Student: The target is thioredoxin from Eubacteriales, a small redox protein, and the binder is a 91-residue minibinder.

Target sequence: MVKEILSGQFEREVLGAAKPVVADFWAPWCGYCRRMAPMFDRLEQQYGDKIDFVKINVDEHGDVAQRYNVDTIPRLVLFVGGEERSQASNPASQAEAEDWLKANGVL

Starting binder: NFLRFSGMSEEELEEAVRRALRIYGNEEVFRKLEEMKEVLKRLPPEERREEFRRFMRELRREGLLANINSPVFFMLMFEYQLMLIERDLRR

Folding the sequences together gives this model.
């Protein structure tokens, strides 16, 4: 199940995670974010044993969005060992997201 | 045409703003945006972002918007404002 990051959890749950983390940066007003959600759920169902999948509401985590230069959404950000490795803006399909993860060495 | 936030059409941008203001603001903000449109039209385009940032801070001080510090929310609202200006200038 995709975990929503709550207040105070970012450092421990994302930067402190043992596995790679893919974070979906989203907002409740974002139509494209809602359309992407089923694909993100499928990624978690398929790869959740290898990768942690989380959601970060940018309106509740403006400091995190600013820190990683997330200025448009939806956006996936890959963290490995506590560091940002790559971002993917609004991937068009599950295959595109999978290709991005493979290119970054986590699939 | 208008440069779109995350590829949104003008209609999608308007709907996103309406949803955002239902969560974080109120309907009076739309009137305020129309007034601010006229102010920003008189400014060089490169000065509009910082002037709009001051306007957004004022809305929060007046209690018309929730006190959220989100660069994405700012960009949503600013791009909507730019859309209003561009639409107006097409006339």
């Amino acid at each position: 199940m995709v975990k929503e990051i709550l207040s105070g959890q970012f450092e421990r749950e994302v930067l402190g995670a043992a596995k790679p983390v893919v974070a979906d940066f989203w907002a409740p007003w974002c139509g494209y974010c809602r359309r992407m959600a089923p694909m993100f759920d499928r990624l978690e169902q398929q790869y959740g044993d290898k990768i942690d999948f989380v959601k970060i509401n940018v309106d509740e985590h403006g400091d995190v969005a600013q820190r990683y230069n997330v200025d448009t959404i939806p956006r996936l950000v890959l963290f490995v060992g506590g560091e940002e490795r790559s971002q993917a803006s609004n991937p068009a399909s599950q295959a595109e997201a999978e290709d991005w993860l493979k290119a970054n060495g986590v699939l | 045409n208008f440069l779109r936030f995350s590829g949104m059409s003008e209609e999608e941008l308007e709907e996103a703003v309406r949803r955002a203001l239902r969560i974080y603001g109120n309907e009076e903000v739309f009137r305020k945006l129309e007034e601010m449109k006229e102010v920003l039209k008189r400014l060089p385009p490169e000065e509009r972002r910082e002037e709009f940032r001051r306007f957004m801070r004022e809305l929060r001080r007046e209690g018309l918007l929730a006190n959220i510090n989100s660069p994405v929310f700012f960009m949503l609202m600013f791009e909507y404002q730019l859309m209003l200006i561009e639409r107006d200038l097409r006339r």

Where is the site?

Tutor: It centres on the target's W29, in a loop beside the active-site cysteines. Around it lie the target's P28 and Y32, the V58 and D59 loop, and the stretch from D71 to I73. All structures and outcomes here come from computation, with no experimental measurement.

Student: What does F5W+I23M+I68K+V72A do to the starting binder?

Tutor: This mutant ranks far lower, with no reliable placement on the target. Binder F5 and V72 both pack against target W29 and I73 at the start, while I23 meets target P28 and I68 meets D59. Alanine may leave a gap where valine fits, but any of the four mutations could be responsible.

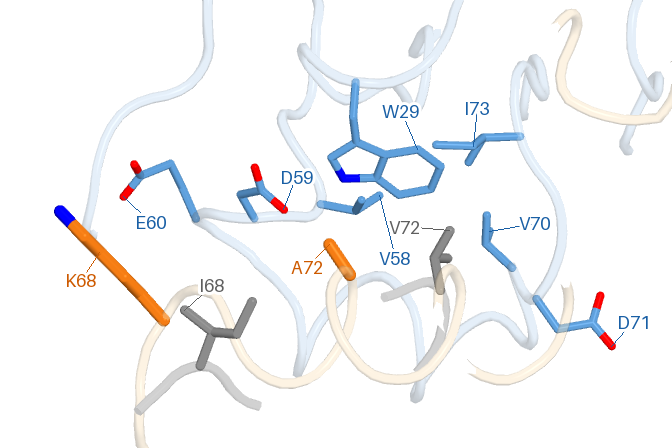
V72A and I68K near target W29, V58 and D59, with old side chains gray, new ones orange and target residues blue. These views use one predicted model apiece and draw its polar contacts as dashes; a bond that most other predictions lack is treated as absent in the text.

Student: And S6Q+I23R+N69L+V72M?

Tutor: It also ranks far lower, and its pose is uncertain. Binder S6 and N69 only graze the target, so suspicion falls on the other two. Arginine brings charge beside the nonpolar target P28, and methionine may be too long for the space V72 fills among target W29, V58, D71 and I73.

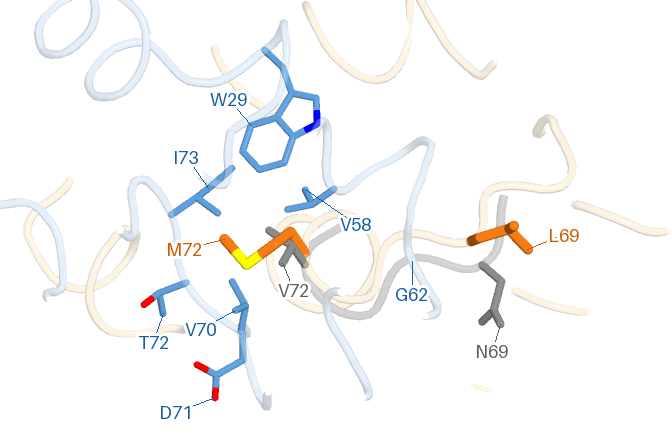
V72M and N69L overlaid on the earlier pose, near target W29, V58 and G62.

Student: How about S6D+Y24Q?

Tutor: The pair is expected to hurt badly. Binder Y24, on helix 2, packs against target D59 and hydrogen-bonds to it. Glutamine can donate a hydrogen bond too, but lacks the ring and its reach. With no dependable pose, that loss cannot be separated from the new charge at position 6.

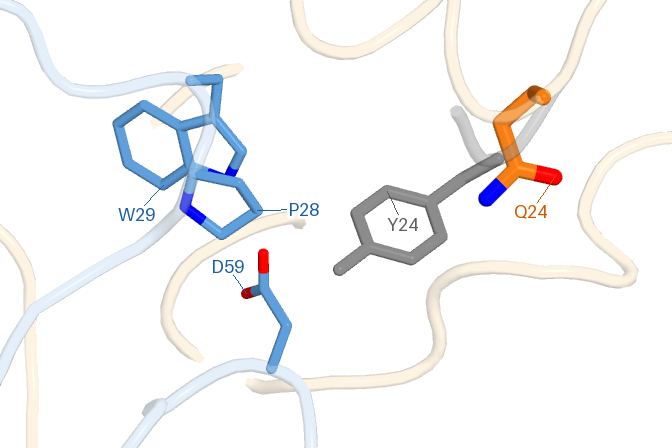
Y24Q overlaid on the earlier pose, near target P28, W29 and D59.

Student: What comes of E12L+A16M+Y24H+L76A?

Tutor: A much lower rank, without a settled pose. Leucine cannot make binder E12's hydrogen bond to target Y32, and histidine may fall short of target D59. Beside target W29, the binder gains bulk at 16 and loses it at 76, either of which could spoil the fit.

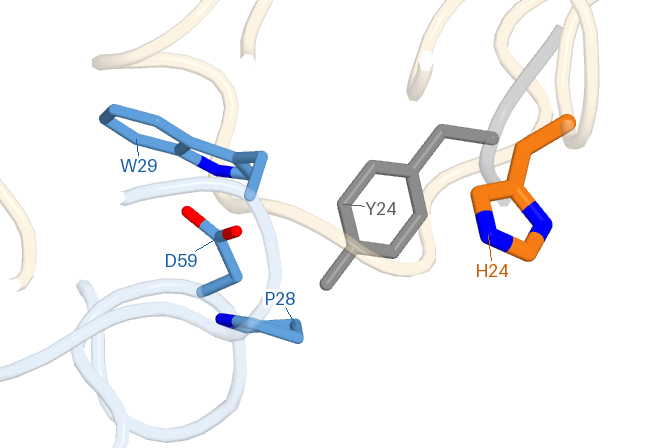
Y24H overlaid on the earlier pose, near target P28, W29 and D59.

Student: What about F5L+E12Y?

Tutor: This mutant ranks higher and becomes the running best. Where E12 offers one hydrogen bond, binder Y12 packs on target G31 and Y32 and hydrogen-bonds to the backbone of both. Binder L5 keeps none of phenylalanine's contacts steadily, while binder F2 now rests on target T72. Tyrosine's combination of ring and hydroxyl is a plausible source of the gain, though neither mutation appears alone.

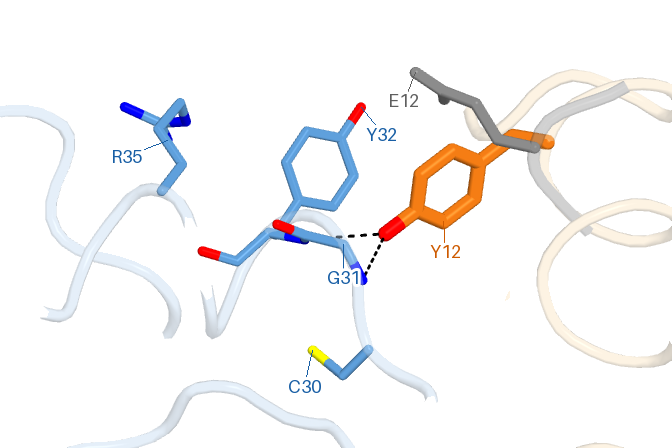
E12Y beside target G31, Y32 and R35.

Student: With those two carried forward, how does I23L+I68F+P71V+F73Y fare?

Tutor: It ranks far below the running best, and no convincing pose emerges. Binder P71, at the start of helix 5, packs on target G62, A65 and Q66, and I23 on target P28. Binder I68 and F73 only brush target D59, so larger groups there might crowd it. The old contacts don't single out a cause.

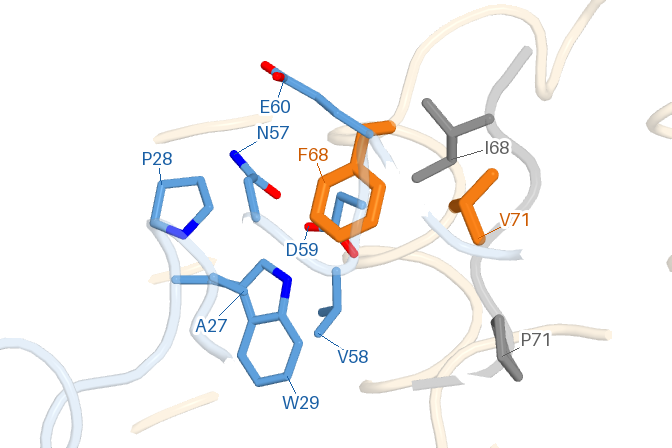
I68F and P71V overlaid on the earlier pose, near target V58, D59 and E60.

Student: Next, Y12W+A16H?

Tutor: That is expected to hurt a great deal, and the placement is unreliable. Tryptophan stays aromatic but lacks the hydroxyl binder Y12 can offer the target backbone at G31 and Y32. Histidine also puts a ring where the small binder A16 lies close to target W29, perhaps without room for it.

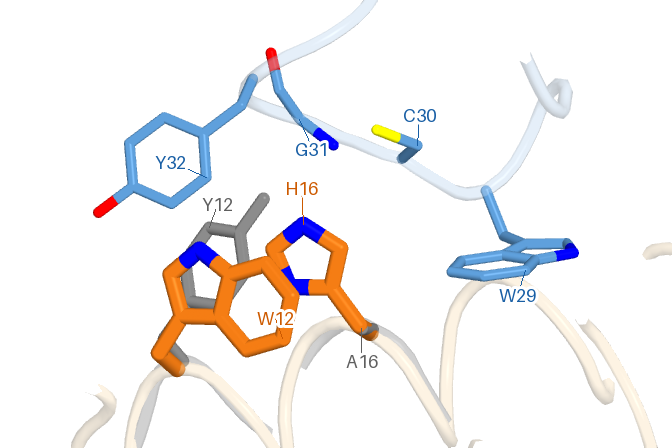
Y12W and A16H overlaid on the earlier pose, near target W29, G31 and Y32.

Student: And R19E+A20S?

Tutor: The rank drops sharply, with no trustworthy pose. Binder R19 sits near target R34, so reversing its charge looks attractive. But R19 also packs on target W29 and R34 and hydrogen-bonds to the W29 backbone, where glutamate cannot act as a donor. Serine, meanwhile, makes binder A20's contact with that tryptophan more polar. Either cost could outweigh the charge relief.

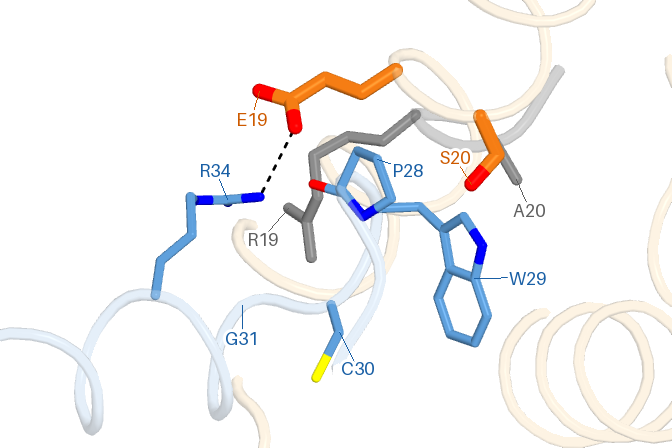
R19E and A20S beside target P28, W29 and R34.

Student: What happens with R19E+N69R+V72R+F73Q?

Tutor: It ranks much lower, and its position on the target is unresolved. Besides giving up binder R19's contacts, it puts a long, charged arginine in place of V72, among target W29, V58 and I73. Burying charge in such nonpolar surroundings is usually costly, although four mutations share the blame.

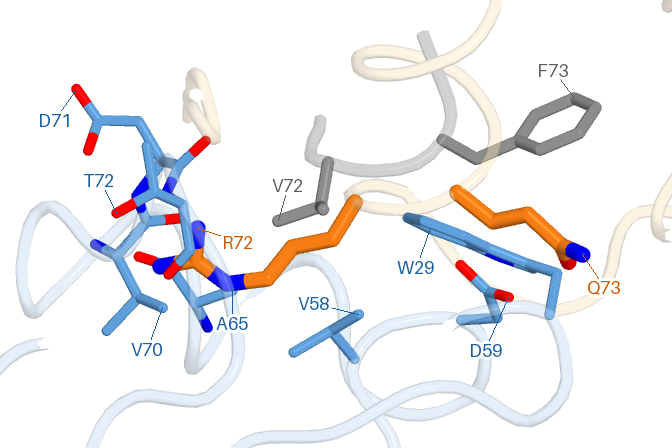
V72R and F73Q overlaid on the earlier pose, near target W29, V58 and D59.

Student: How does N69D+P71A+V72F+F73E do?

Tutor: These are expected to hurt severely, and the pose is again in doubt. Phenylalanine keeps binder position 72 nonpolar but may overfill valine's space. Alanine offers target G62, A65 and Q66 less surface than proline, and two new acids arrive near target D59, which could repel them.

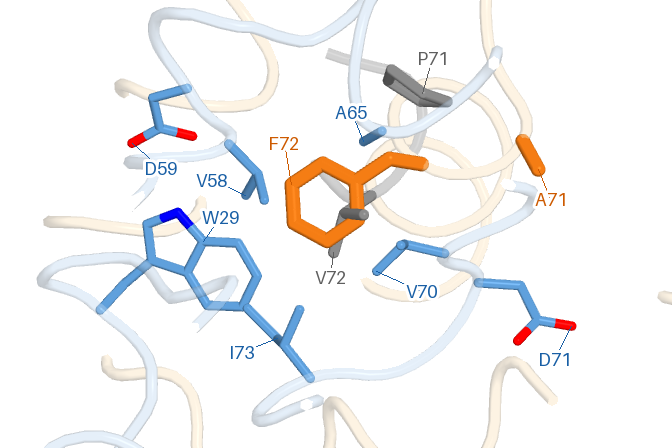
V72F and P71A beside target W29, V58 and A65.

Student: What of S70T+L76I?

Tutor: Conservative as it looks, it ranks far lower and finds no firm pose. Binder S70, in the loop before helix 5, hydrogen-bonds to target D59 and the V58 backbone, while binder L76 packs on target W29. Both replacements branch next to the backbone, which may disturb a close fit despite the similar chemistry.

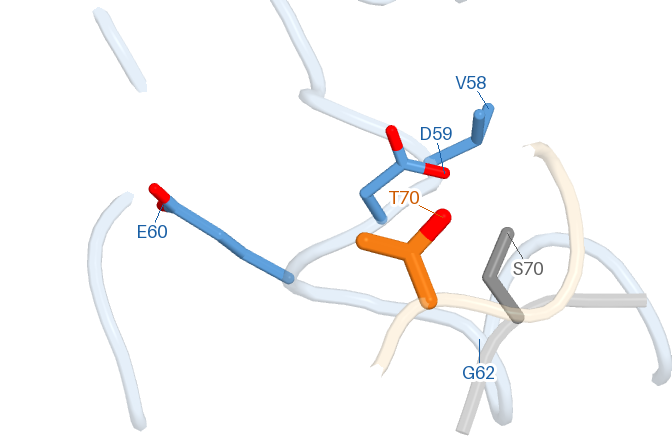
S70T overlaid on the earlier pose, near target V58 and D59.

Student: And Y12I+A20W?

Tutor: This one falls far down the ranking, with no credible placement. Isoleucine has neither the ring nor the hydroxyl that binder Y12 presents to target G31 and Y32. Binder A20 already touches target W29 with just a methyl group, so a tryptophan there could well collide.

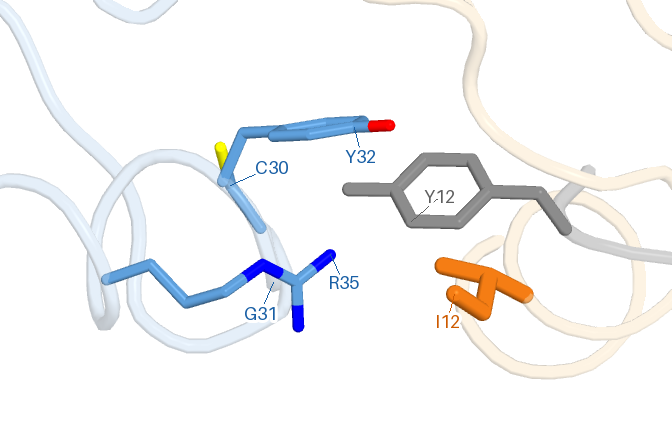
Y12I beside target G31, Y32 and R35.

Student: What does F2L+F73W give?

Tutor: Another much lower rank and an uncertain pose. Leucine shrinks the helix 1 side chain resting on target T72, while tryptophan enlarges one that scarcely reaches target W29 and D59. Such light contacts don't readily explain so large a drop.

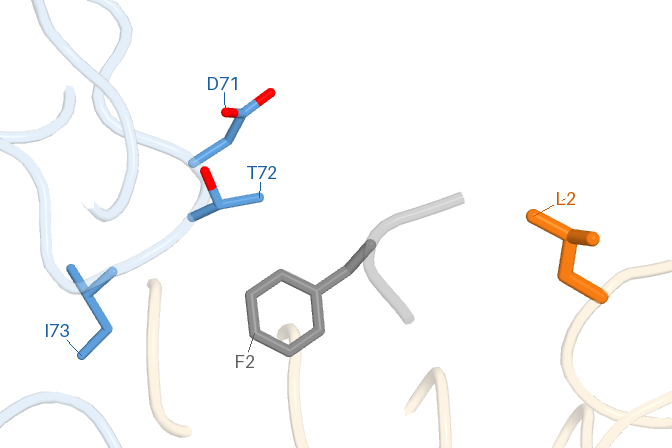
F2L overlaid on the earlier pose, near target D71, T72 and I73.

Student: How about S70R+V72A?

Tutor: It ranks far lower, this time with a defined but shifted pose. Binder R70 trades serine's hydrogen bonds for one to the target D59 backbone and a salt bridge with target E60. Binder A72 only skims target W29, V58 and D59, losing valine's packing. Binder L3 gains contact with target W29, and binder R4 a backbone hydrogen bond with target D71, but binder F2 leaves target T72 and binder P71 leaves target G62. The new contacts apparently cannot replace the original fit.

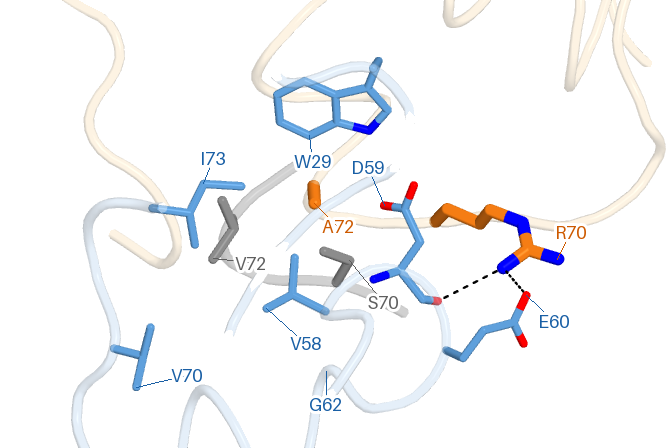
V72A and S70R beside target W29, V58, D59 and E60.

Student: Then Y12F+R19I+Y24W+F73Y?

Tutor: The combination is expected to hurt greatly, and it yields no dependable pose. It strips the hydroxyls from binder Y12 and Y24, which hydrogen-bond to the target's G31 and Y32 backbone and to its D59, respectively. Isoleucine also forfeits binder R19's bond to the target W29 backbone. Several polar links are at risk together, so their separate worth is unclear.

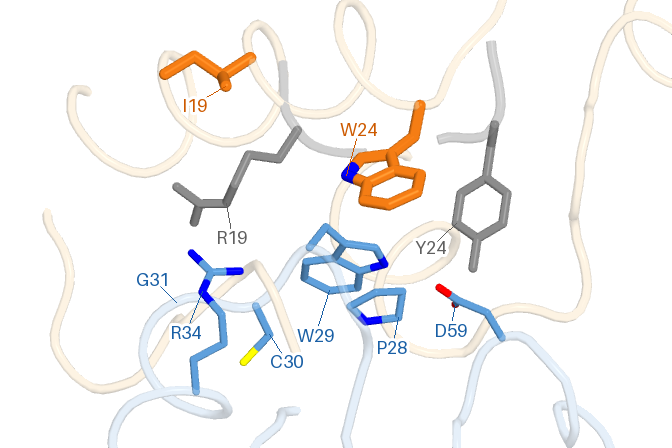
R19I and Y24W overlaid on the earlier pose, near target W29, R34 and D59.

Student: What about M8W+R19Y+I23M+P71N?

Tutor: It ranks higher, and all four mutations pass into the new running best. Binder M8, in the loop between helices 1 and 2, packs only on target Y32. W8 packs on target W29, C30 and Y32 and hydrogen-bonds to the target I73 backbone. Binder Y19 lies against target P28 and W29, giving up arginine's hydrogen bond but also its like charge near target R34. Binder M23 keeps the contact with target P28, and binder S9 gains a backbone hydrogen bond to target Y32.

There are costs: binder N71 hardly reaches target Q66, binder Y12 loses both backbone bonds, and binder S70 loses its bond to target D59. Broader aromatic packing around target W29 plausibly outweighs them, though no single mutation can take the credit.

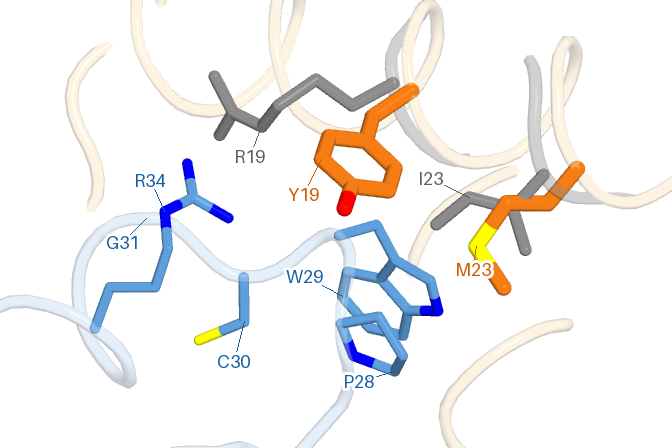
R19Y and I23M beside target P28, W29 and R34.

Student: From there, what does F73R+L76F do?

Tutor: It ranks well below the running best, with no reliable pose. Arginine might seem suited to nearby target D59, but binder F73 makes little target contact and may instead support the binder's own fold. Phenylalanine could also be too bulky where binder L76 meets target W29.

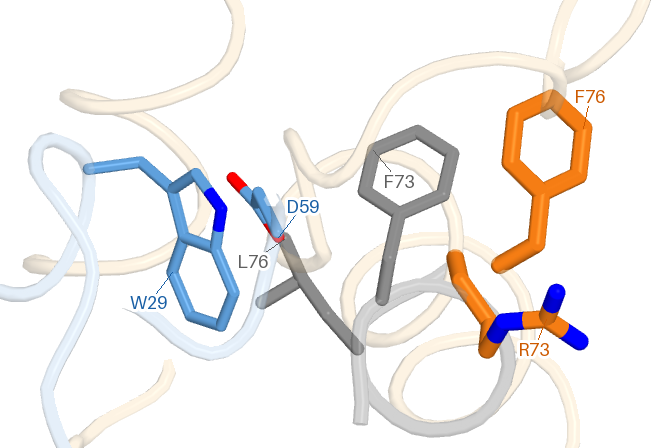
F73R and L76F overlaid on the earlier pose, near target W29 and D59.

Student: And W8M+Y12E?

Tutor: Restoring these two starting residues is expected to hurt heavily, and the pose becomes uncertain. Methionine lacks binder W8's broad ring and its donor for the target I73 backbone. Glutamate removes the ring that binder Y12 lays against target G31, Y32 and R35. This suggests that at least one of the two aromatics matters greatly.

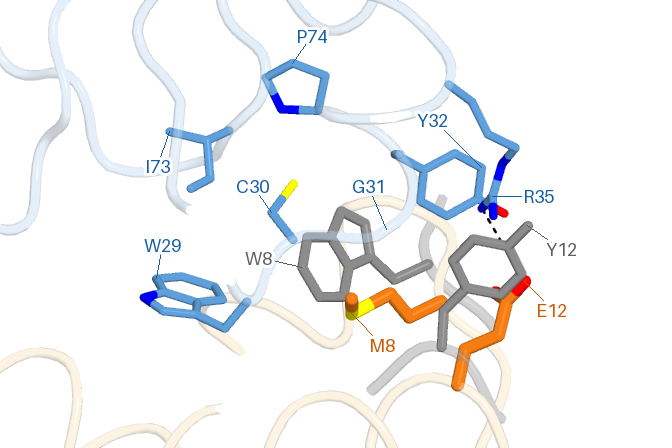
W8M and Y12E beside target W29, Y32, R35 and I73.

Student: Which design is best overall?

Tutor: The one carrying F5L+M8W+E12Y+R19Y+I23M+P71N. It ranks far higher than the start and has a confidently predicted interface, though whether it really binds is unknown.

Final binder: NFLRLSGWSEEYLEEAVRYALRMYGNEEVFRKLEEMKEVLKRLPPEERREEFRRFMRELRREGLLANINSNVFFMLMFEYQLMLIERDLRR

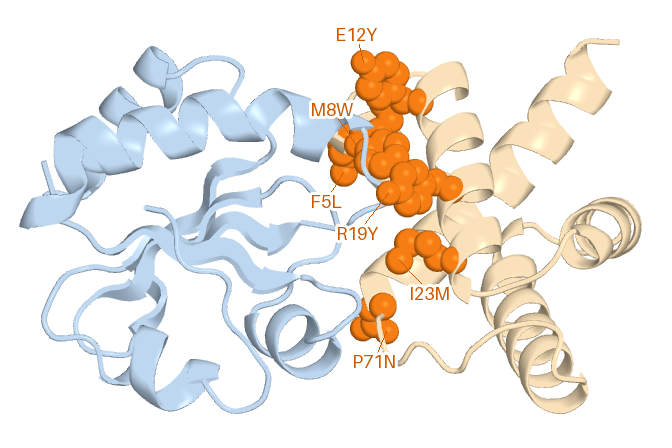
The final complex, with the target pale blue, the binder pale orange and the changed side chains as orange spheres.

Student: So what does this target want from a binder?

Tutor: The predictions favor surrounding target W29 with closely fitted, largely nonpolar side chains: binder W8 and Y19 for broad contact, small A16 and A20, and medium-sized V72 and L76. They favor tyrosine at binder 12 against target G31, Y32 and R35, with binder M23 on target P28 and binder F2 on target D71 and T72. Hydrogen bonds complete the fit, from binder Y24 to target D59, binder S70 to the target V58 backbone, binder W8 to the target I73 backbone, and the backbone of binder G7 and S9 to target Y32.

They disfavor mutants that resize or charge binder V72, enlarge A16 or A20, replace Y24, S70, F73 or L76, or trade that close packing for a salt bridge. Since every mutant combines mutations, these are patterns across designs, and each position's own contribution remains an inference.